# Tuning an antibody Fv against a Streptomyces acyl carrier protein

The target was an acyl carrier protein from Streptomyces: MNQLTYTDLKALILACRSDLEELFESGDLSDTTFDEIDFDSLSRTELAEKINDSSGKEIPDDIVFEAATPRVLLEKVNAYLTGT

The starting antibody Fv: VH: DVQLQESGPSLVKPSQTLSLTCSVTGDSIAVGYWSWIRKFPGNRLEYMGYVFIPDDINYNPSLKSRISITRDTSKNQYYLDLNSVTTEDTATYYCANSFRGYWGQGTLVTVSA VL: DIVLTQSPATLSVTPGNSVSLSCRASQSISYFLHWYQQKSHESPRLLIKYVFIQVSGIPSRFSGSGSGTDFTLSINSVETEDFGMYFCQQTGDESYTFGGGTKLEIK

Predicted complex (target, then binder):
């Protein structure tokens, strides 16, 4: 089972929102909400597609949308990828 | 095809615990928003809670003191326990993973002396 | 808890006409607003999730709009099978509150 790392997830987020690069370089955003960085539903949809492409699985999009922070997103995606 | 089926008593006495089972076929309950929702007389819906994995549970704050949602992945079942019921808990109870479009048929539970 | 107020409570429409159903949240819920249909003796059916995302298999005449506190479900050219109850639900906080519903009925 392939799990995502925080570095993997950061790269996928920046692929959706390259404008956030300086913010991610300036600090740890693991507990910053996606709302706080203006991640709209289009960006969330794009991120869900990129996570699917990277993991090779079709992850239910509610796992991506209902995760408030990168930390929660990584935890729930990895829980799904390990199948338990 | 994914199917959800509620089972349990149709009549419960006040002060007892209401216990329901959701049996799931066609998908695994190991990870996901596996929830209970109830519909009162008069068409009012109330979200009760979900279990995502054992350590990731959400309960409606209005029910938090008396609700428990648990699961058994080996049976592909998850459960509702609602303690200290009153007649105001009379409702049709649904198990659901609503974002994936999965709903049970619903089971009417009447709380009456 | 975040309260969702749906209006009108009942909406009478002649098939073929278009309608809009309102859901207003007591505080901002961003785009965490979902729309359900429930016909008599059936389980709820998810129509639109996250304001805009149409669920697979739902007719294109259903669409959603809004953000923050004000949300609308639009049904373009209502068909006879569309009559029933419509509920909004928010997932912006842990209560996952439903609105009180709008009944769509034939005029």
């Amino acid at each position: 089972m392939n799990q995502l790392t925080y570095t993997d997830l950061k790269a996928l987020i920046l692929a959706c929102r390259s404008d956030l690069e300086e913010l991610f370089e300036s600090g740890d955003l693991s507990d910053t909400t996606f709302d706080e960085i203006d991640f709209d539903s289009l960006s969330r949809t794009e991120l869900a597609e990129k996570i699917n492409d990277s993991s090779g699985k079709e992850i239910p999009d509610d796992i991506v949308f209902e995760a408030a922070t990168p930390r929660v997103l990584l935890e729930k995606v990895n829980a799904y990828l390990t199948g338990t | 095809d994914v199917q959800l089926q509620e089972s349990g008593p149709s009549l419960v006495k006040p002060s007892q615990t209401l216990s329901l089972t959701c049996s799931v076929t066609g998908d695994s309950i190991a990870v996901g928003y596996w929830s209970w929702i109830r519909k009162f007389p008069g068409n009012r819906l109330e979200y009760m809670g979900y279990v995502f994995i054992p350590d990731d549970i959400n309960y409606n704050p209005s029910l938090k003191s008396r609700i428990s949602i648990t699961r058994d992945t080996s049976k592909n079942q998850y459960y509702l326990d609602l303690n200290s019921v009153t007649t105001e808990d009379t409702a049709t109870y649904y198990c659901a993973n609503s974002f994936r479009g999965y709903w049970g048929q619903g089971t009417l539970v009447t709380v009456s002396a | 808890d975040i309260v969702l107020t749906q209006s009108p409570a009942t909406l009478s429409v002649t098939p073929g006409n278009s309608v809009s159903l309102s859901c207003r949240a007591s505080q901002s819920i961003s785009y965490f607003l979902h729309w359900y249909q429930q016909k008599s003796h059936e389980s709820p059916r998810l129509l639109i999730k996250y304001v805009f995302i149409q669920v697979s298999g739902i007719p294109s005449r259903f669409s959603g709009s809004g953000s923050g506190t004000d949300f609308t479900l639009s049904i373009n050219s209502v068909e006879t099978e569309d009559f029933g109850m419509y509920f909004c639900q928010q997932t912006g906080d842990e209560s996952y509150t439903f609105g009180g519903g709008t009944k769509l009925e034939i005029k």

The site was largely helical. It included the acidic residues D61, D62 and E66, the nonpolar P60, I63 and F65 among them, a stretch bearing K76, A79 and Y80, and the segment from F39 to R44. Target residues carry no prefix here, while H: and L: mark the antibody's heavy and light chains, each numbered sequentially.

All structures and binding outcomes below came from computational prediction, and none was measured in an experiment. Each round made a mutation in the best design so far, called the reference, and compared the two.

## The light chain around D61 and E66

The first round tried L:Y96→W in CDR-L3, which came out ahead in the prediction. The tyrosine had formed a hydrogen bond with E66, whereas the tryptophan only grazed that residue. These contacts did not explain the gain, though they suggested that this hydrogen bond was dispensable. The design with L:W96 became the reference.

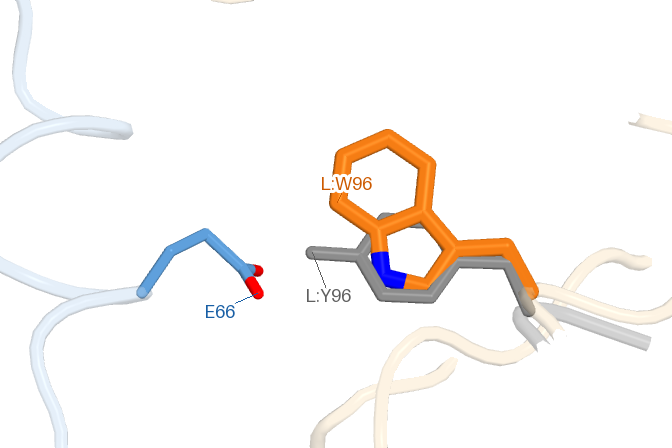
L:Y96→W beside E66, with the old side chain in gray, the new one in orange and the target in blue. Throughout, dashed lines are the polar contacts of just the one model drawn; the description keeps to bonds found in a majority of the models.

With the framework mutation L:K49→R, computed binding went down sharply. Lysine and arginine each formed a salt bridge with D61, so the contacts offered no clear cause. Arginine's broad, flat guanidinium group may have fitted less well than lysine's compact amine. The reference kept L:K49.

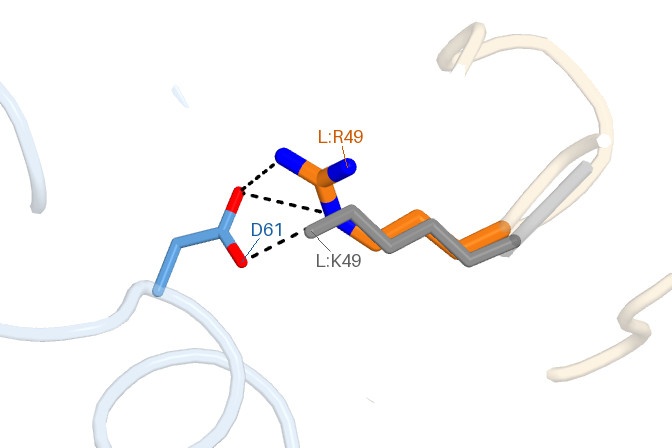
L:K49→R beside target residue D61.

L:Y50→T, in CDR-L2, came out far behind. The tyrosine had lain against F65 and E66 and hydrogen-bonded to E66, while the threonine variant could not be placed reliably on the target. Threonine also has a hydroxyl, but it sits close to the backbone, and the reach and surface of the ring were probably what went missing.

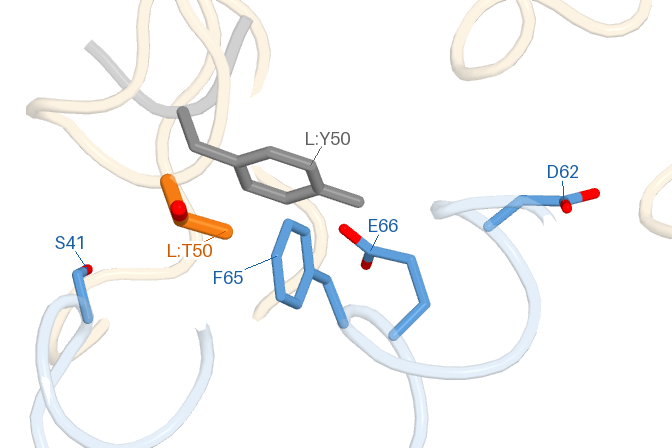
L:Y50→T with target residues S41, D62, F65 and E66.

The next round, L:T91→K in CDR-L3, brought a large drop in computed binding. A hydrogen bond to E66 became a salt bridge, which on paper suits a glutamate. However, lysine is long and its charge is costly to remove from water, and either feature could have outweighed the new pairing. The threonine stayed.

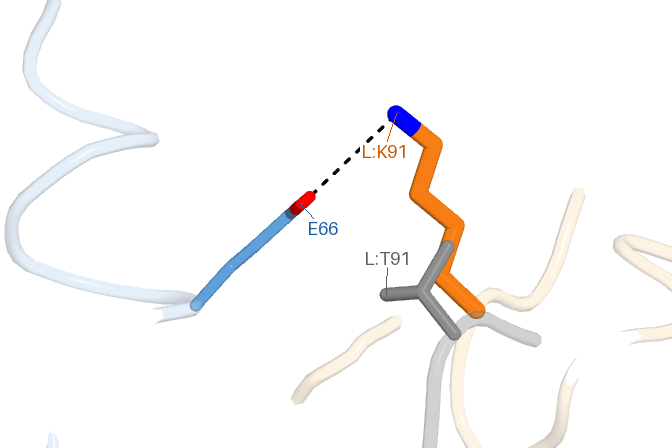
L:T91→K beside target residue E66.

Back in CDR-L2, L:Y50→R fell behind the reference in the prediction. Arginine still touched F65 and added a salt bridge with D61, but gave up the packing and hydrogen bond at E66. Elsewhere, H:F99 reached E66 and L:S30 hydrogen-bonded to D35, while H:Y33 lost I63 and L:Y31 lost F65. Taken with the threonine result, this suggested that the position favored a side chain able to engage F65 and E66 together, and the tyrosine was retained.

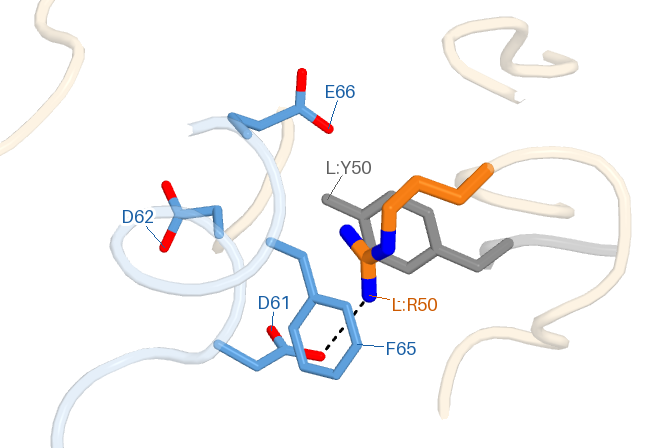
L:Y50→R with target residues D61, D62, F65 and E66.

## The heavy chain around P60, I63 and K76

Computed binding went far down with H:Y33→W in CDR-H1. The tyrosine had rested against D62, I63 and E66 and formed a hydrogen bond with K76. With tryptophan, the prediction found no dependable arrangement of the complex. The larger ring system may have crowded the site, and it lacks a hydroxyl to accept a hydrogen bond from lysine.

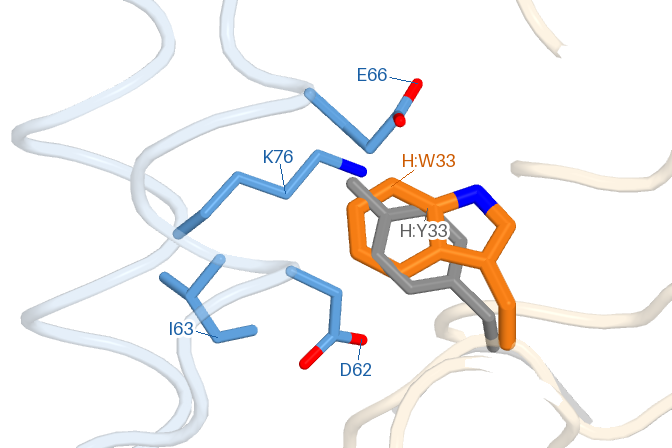
H:Y33→W among target residues D62, I63, E66 and K76.

In CDR-H3, H:R100→E left the design well behind the reference in the prediction. The arginine had leaned on P60, and the variant's placement was too uncertain to read new contacts from. Because D61 and D62 directly follow P60, repulsion between like charges was a plausible cause. The mutation was dropped.

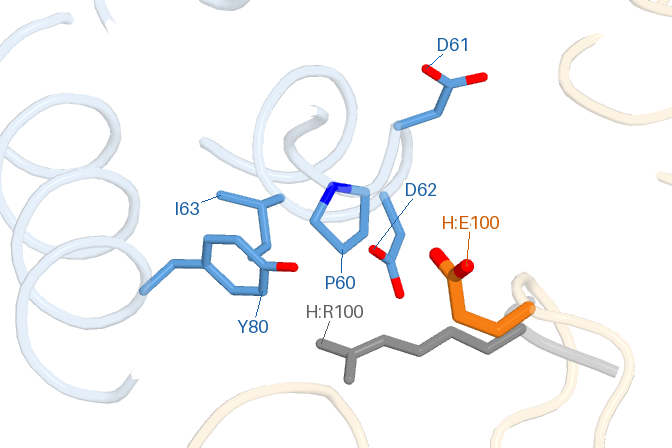
H:R100→E with target residues P60, D61, D62, I63 and Y80.

H:D56→W, in CDR-H2, lowered computed binding. The aspartate's salt bridge with K76 gave way to tryptophan packing against E75 and K76. H:A30 also gained contact with T84, and H:Y33 lost I63. The added surface apparently did not repay the loss of the charge pair, and H:D56 remained.

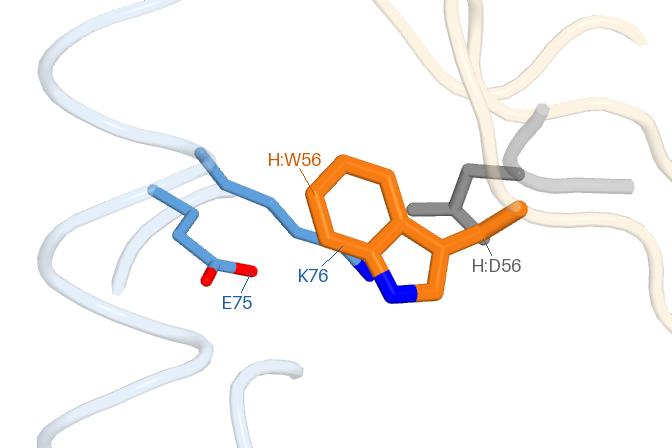
H:D56→W beside target residues E75 and K76.

In the same loop, H:F52→L came out far behind. The phenylalanine had packed against I63 and K76, both of which offer hydrocarbon surface to a ring. Leucine is nonpolar too, but smaller and not flat, and the modelled complex no longer settled into a trustworthy arrangement.

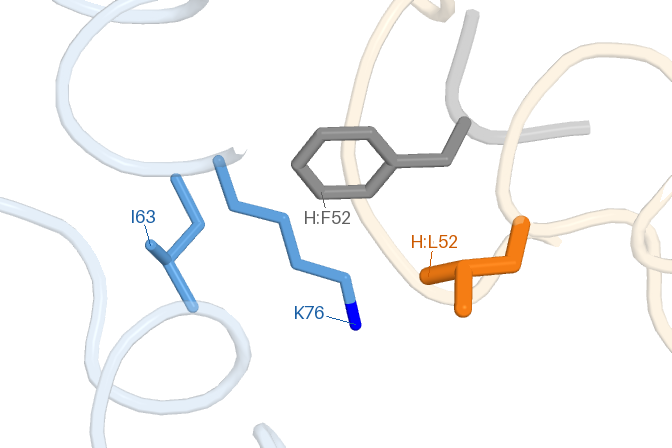
H:F52→L beside target residues I63 and K76.

The following round tried H:F52→I, and computed binding again fell steeply. No reliable structure showed what replaced the ring's contacts with I63 and K76. The two aliphatic variants together implied that hydrophobicity alone was insufficient, and that the size or shape of phenylalanine mattered. The reference still differed from the start only by L:W96.

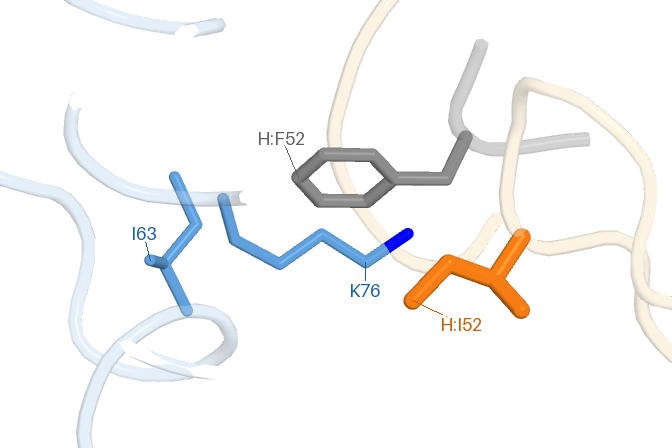
H:F52→I beside target residues I63 and K76.

## CDR-H1 near G83 and CDR-L1 near S41

H:A30→Y came out about level with the reference. Alanine had scarcely reached G83, and tyrosine settled against it. H:V31 also picked up I63 as H:Y33 lost it, and H:R100 formed a salt bridge with D62. Extra contact thus brought no clear predicted benefit, and the mutation was not carried forward.

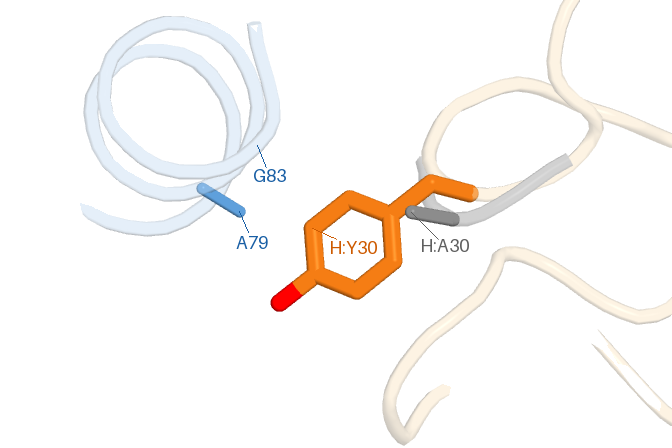
H:A30→Y near target residues A79 and G83.

With L:Y31→R, computed binding went down. In the reference, the tyrosine had spanned D40, S41 and F65, and arginine kept only S41. New contacts from H:V31 to G83 and T84, and from H:F99 to E66, did not make up the difference. The ring probably mattered because it joined two separate stretches of the target, and arginine made no salt bridge with D40 in return.

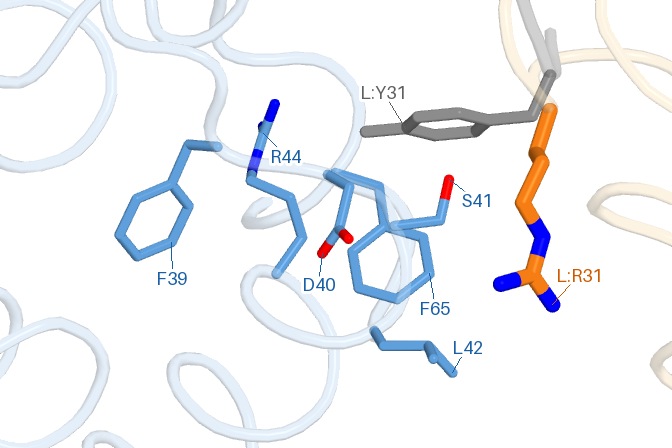
L:Y31→R with target residues F39, D40, S41, L42, R44 and F65.

## CDR-L3 at E66 and CDR-H2 at A79

L:T91→S came out ahead in the prediction and entered the reference. Serine preserved the hydrogen bond to E66 while shedding threonine's methyl group. H:F99 gained packing against E66 and H:R100 a salt bridge with D62, while H:Y33 lost I63, but those shifts had also appeared in rounds that brought no gain. Given the earlier lysine result, the likeliest reading was that space here was limited and a small hydroxyl side chain suited it.

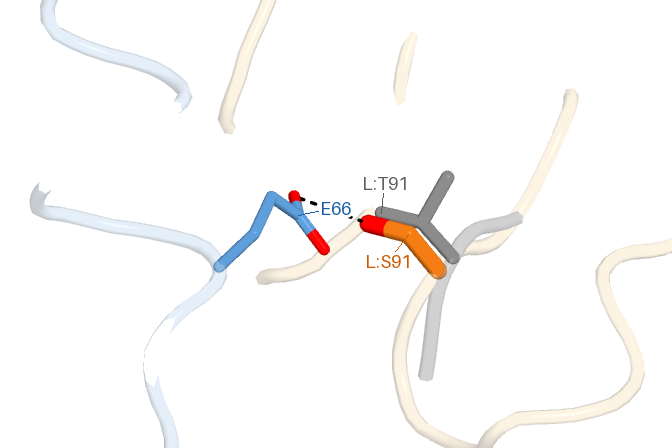
L:T91→S beside target residue E66.

H:I53→T raised computed binding and was kept as well. Both isoleucine and threonine made only glancing contact with A79, so the interface gave no evident reason. A smaller, more polar residue may have suited the loop or its exposure to water.

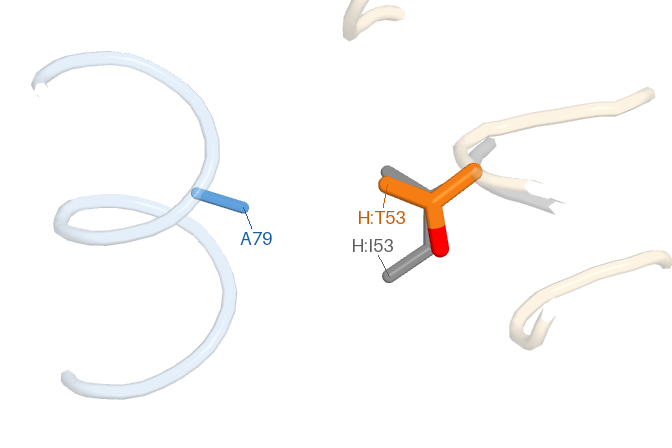
H:I53→T near target residue A79.

## CDR-L2 and CDR-H3 at D61 and D62

On the light chain, L:I53→K sent computed binding up. Isoleucine had touched F65, and lysine kept that contact while adding a salt bridge with D61. Its hydrocarbon stem could plausibly stand in for isoleucine while its charged tip joined L:K49 at the aspartate. Unlike L:Y50→R, this mutation added a charge pair without surrendering an existing contact, and it became part of the reference. H:V31 also gained contact with G83.

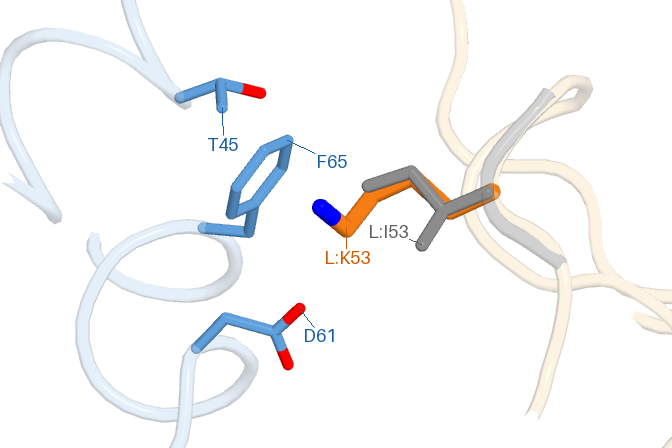
L:I53→K with target residues T45, D61 and F65.

H:R100→Q left computed binding essentially unchanged. Glutamine still rested on P60 but lost the salt bridge that arginine now made with D62, so that bridge seemed to contribute little. Since glutamate, of similar size, had fared far worse, avoiding a negative charge here appeared more important than supplying a positive one. The reference retained arginine.

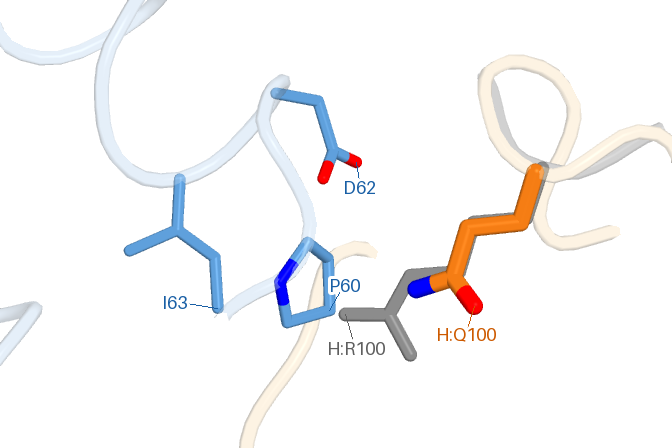
H:R100→Q with target residues P60, D62 and I63.

## The whole interface

The best design combined L:Y96→W, L:T91→S, H:I53→T and L:I53→K. It came out far ahead of the start in the prediction, with a confidently modelled interface.

Its sequence: VH: DVQLQESGPSLVKPSQTLSLTCSVTGDSIAVGYWSWIRKFPGNRLEYMGYVFTPDDINYNPSLKSRISITRDTSKNQYYLDLNSVTTEDTATYYCANSFRGYWGQGTLVTVSA VL: DIVLTQSPATLSVTPGNSVSLSCRASQSISYFLHWYQQKSHESPRLLIKYVFKQVSGIPSRFSGSGSGTDFTLSINSVETEDFGMYFCQQSGDESWTFGGGTKLEIK

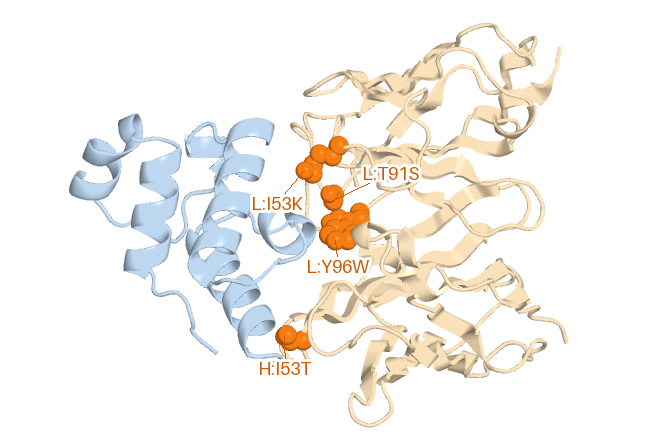
The final complex, with the target in pale blue, the antibody in pale orange and the side chains that differ from the start as orange spheres.

The predictions favored an interface carried by aromatic side chains: tyrosine at L:50 against F65 and E66, tyrosine at L:31 between the S41 region and F65, tyrosine at H:33 among D62, E66 and K76, and phenylalanine at H:52 against I63 and K76. Every replacement tried at these positions lowered computed binding. H:V31, H:F99 and L:F32 also touched the target in the final model, but their preferences went untested.

Around those rings, the predictions favored lysines at L:49 and L:53 for D61, aspartate at H:56 for K76, and a small serine at L:91 for E66. Tryptophan at L:96 and threonine at H:53 were preferred for reasons the contacts did not reveal, and H:100 accepted arginine or glutamine. The changes to avoid were a negative charge at H:100, a long side chain at L:91, and trading an established ring or salt bridge for a different kind of contact. Even swaps that looked conservative, such as L:K49→R and H:Y33→W, carried a large predicted cost.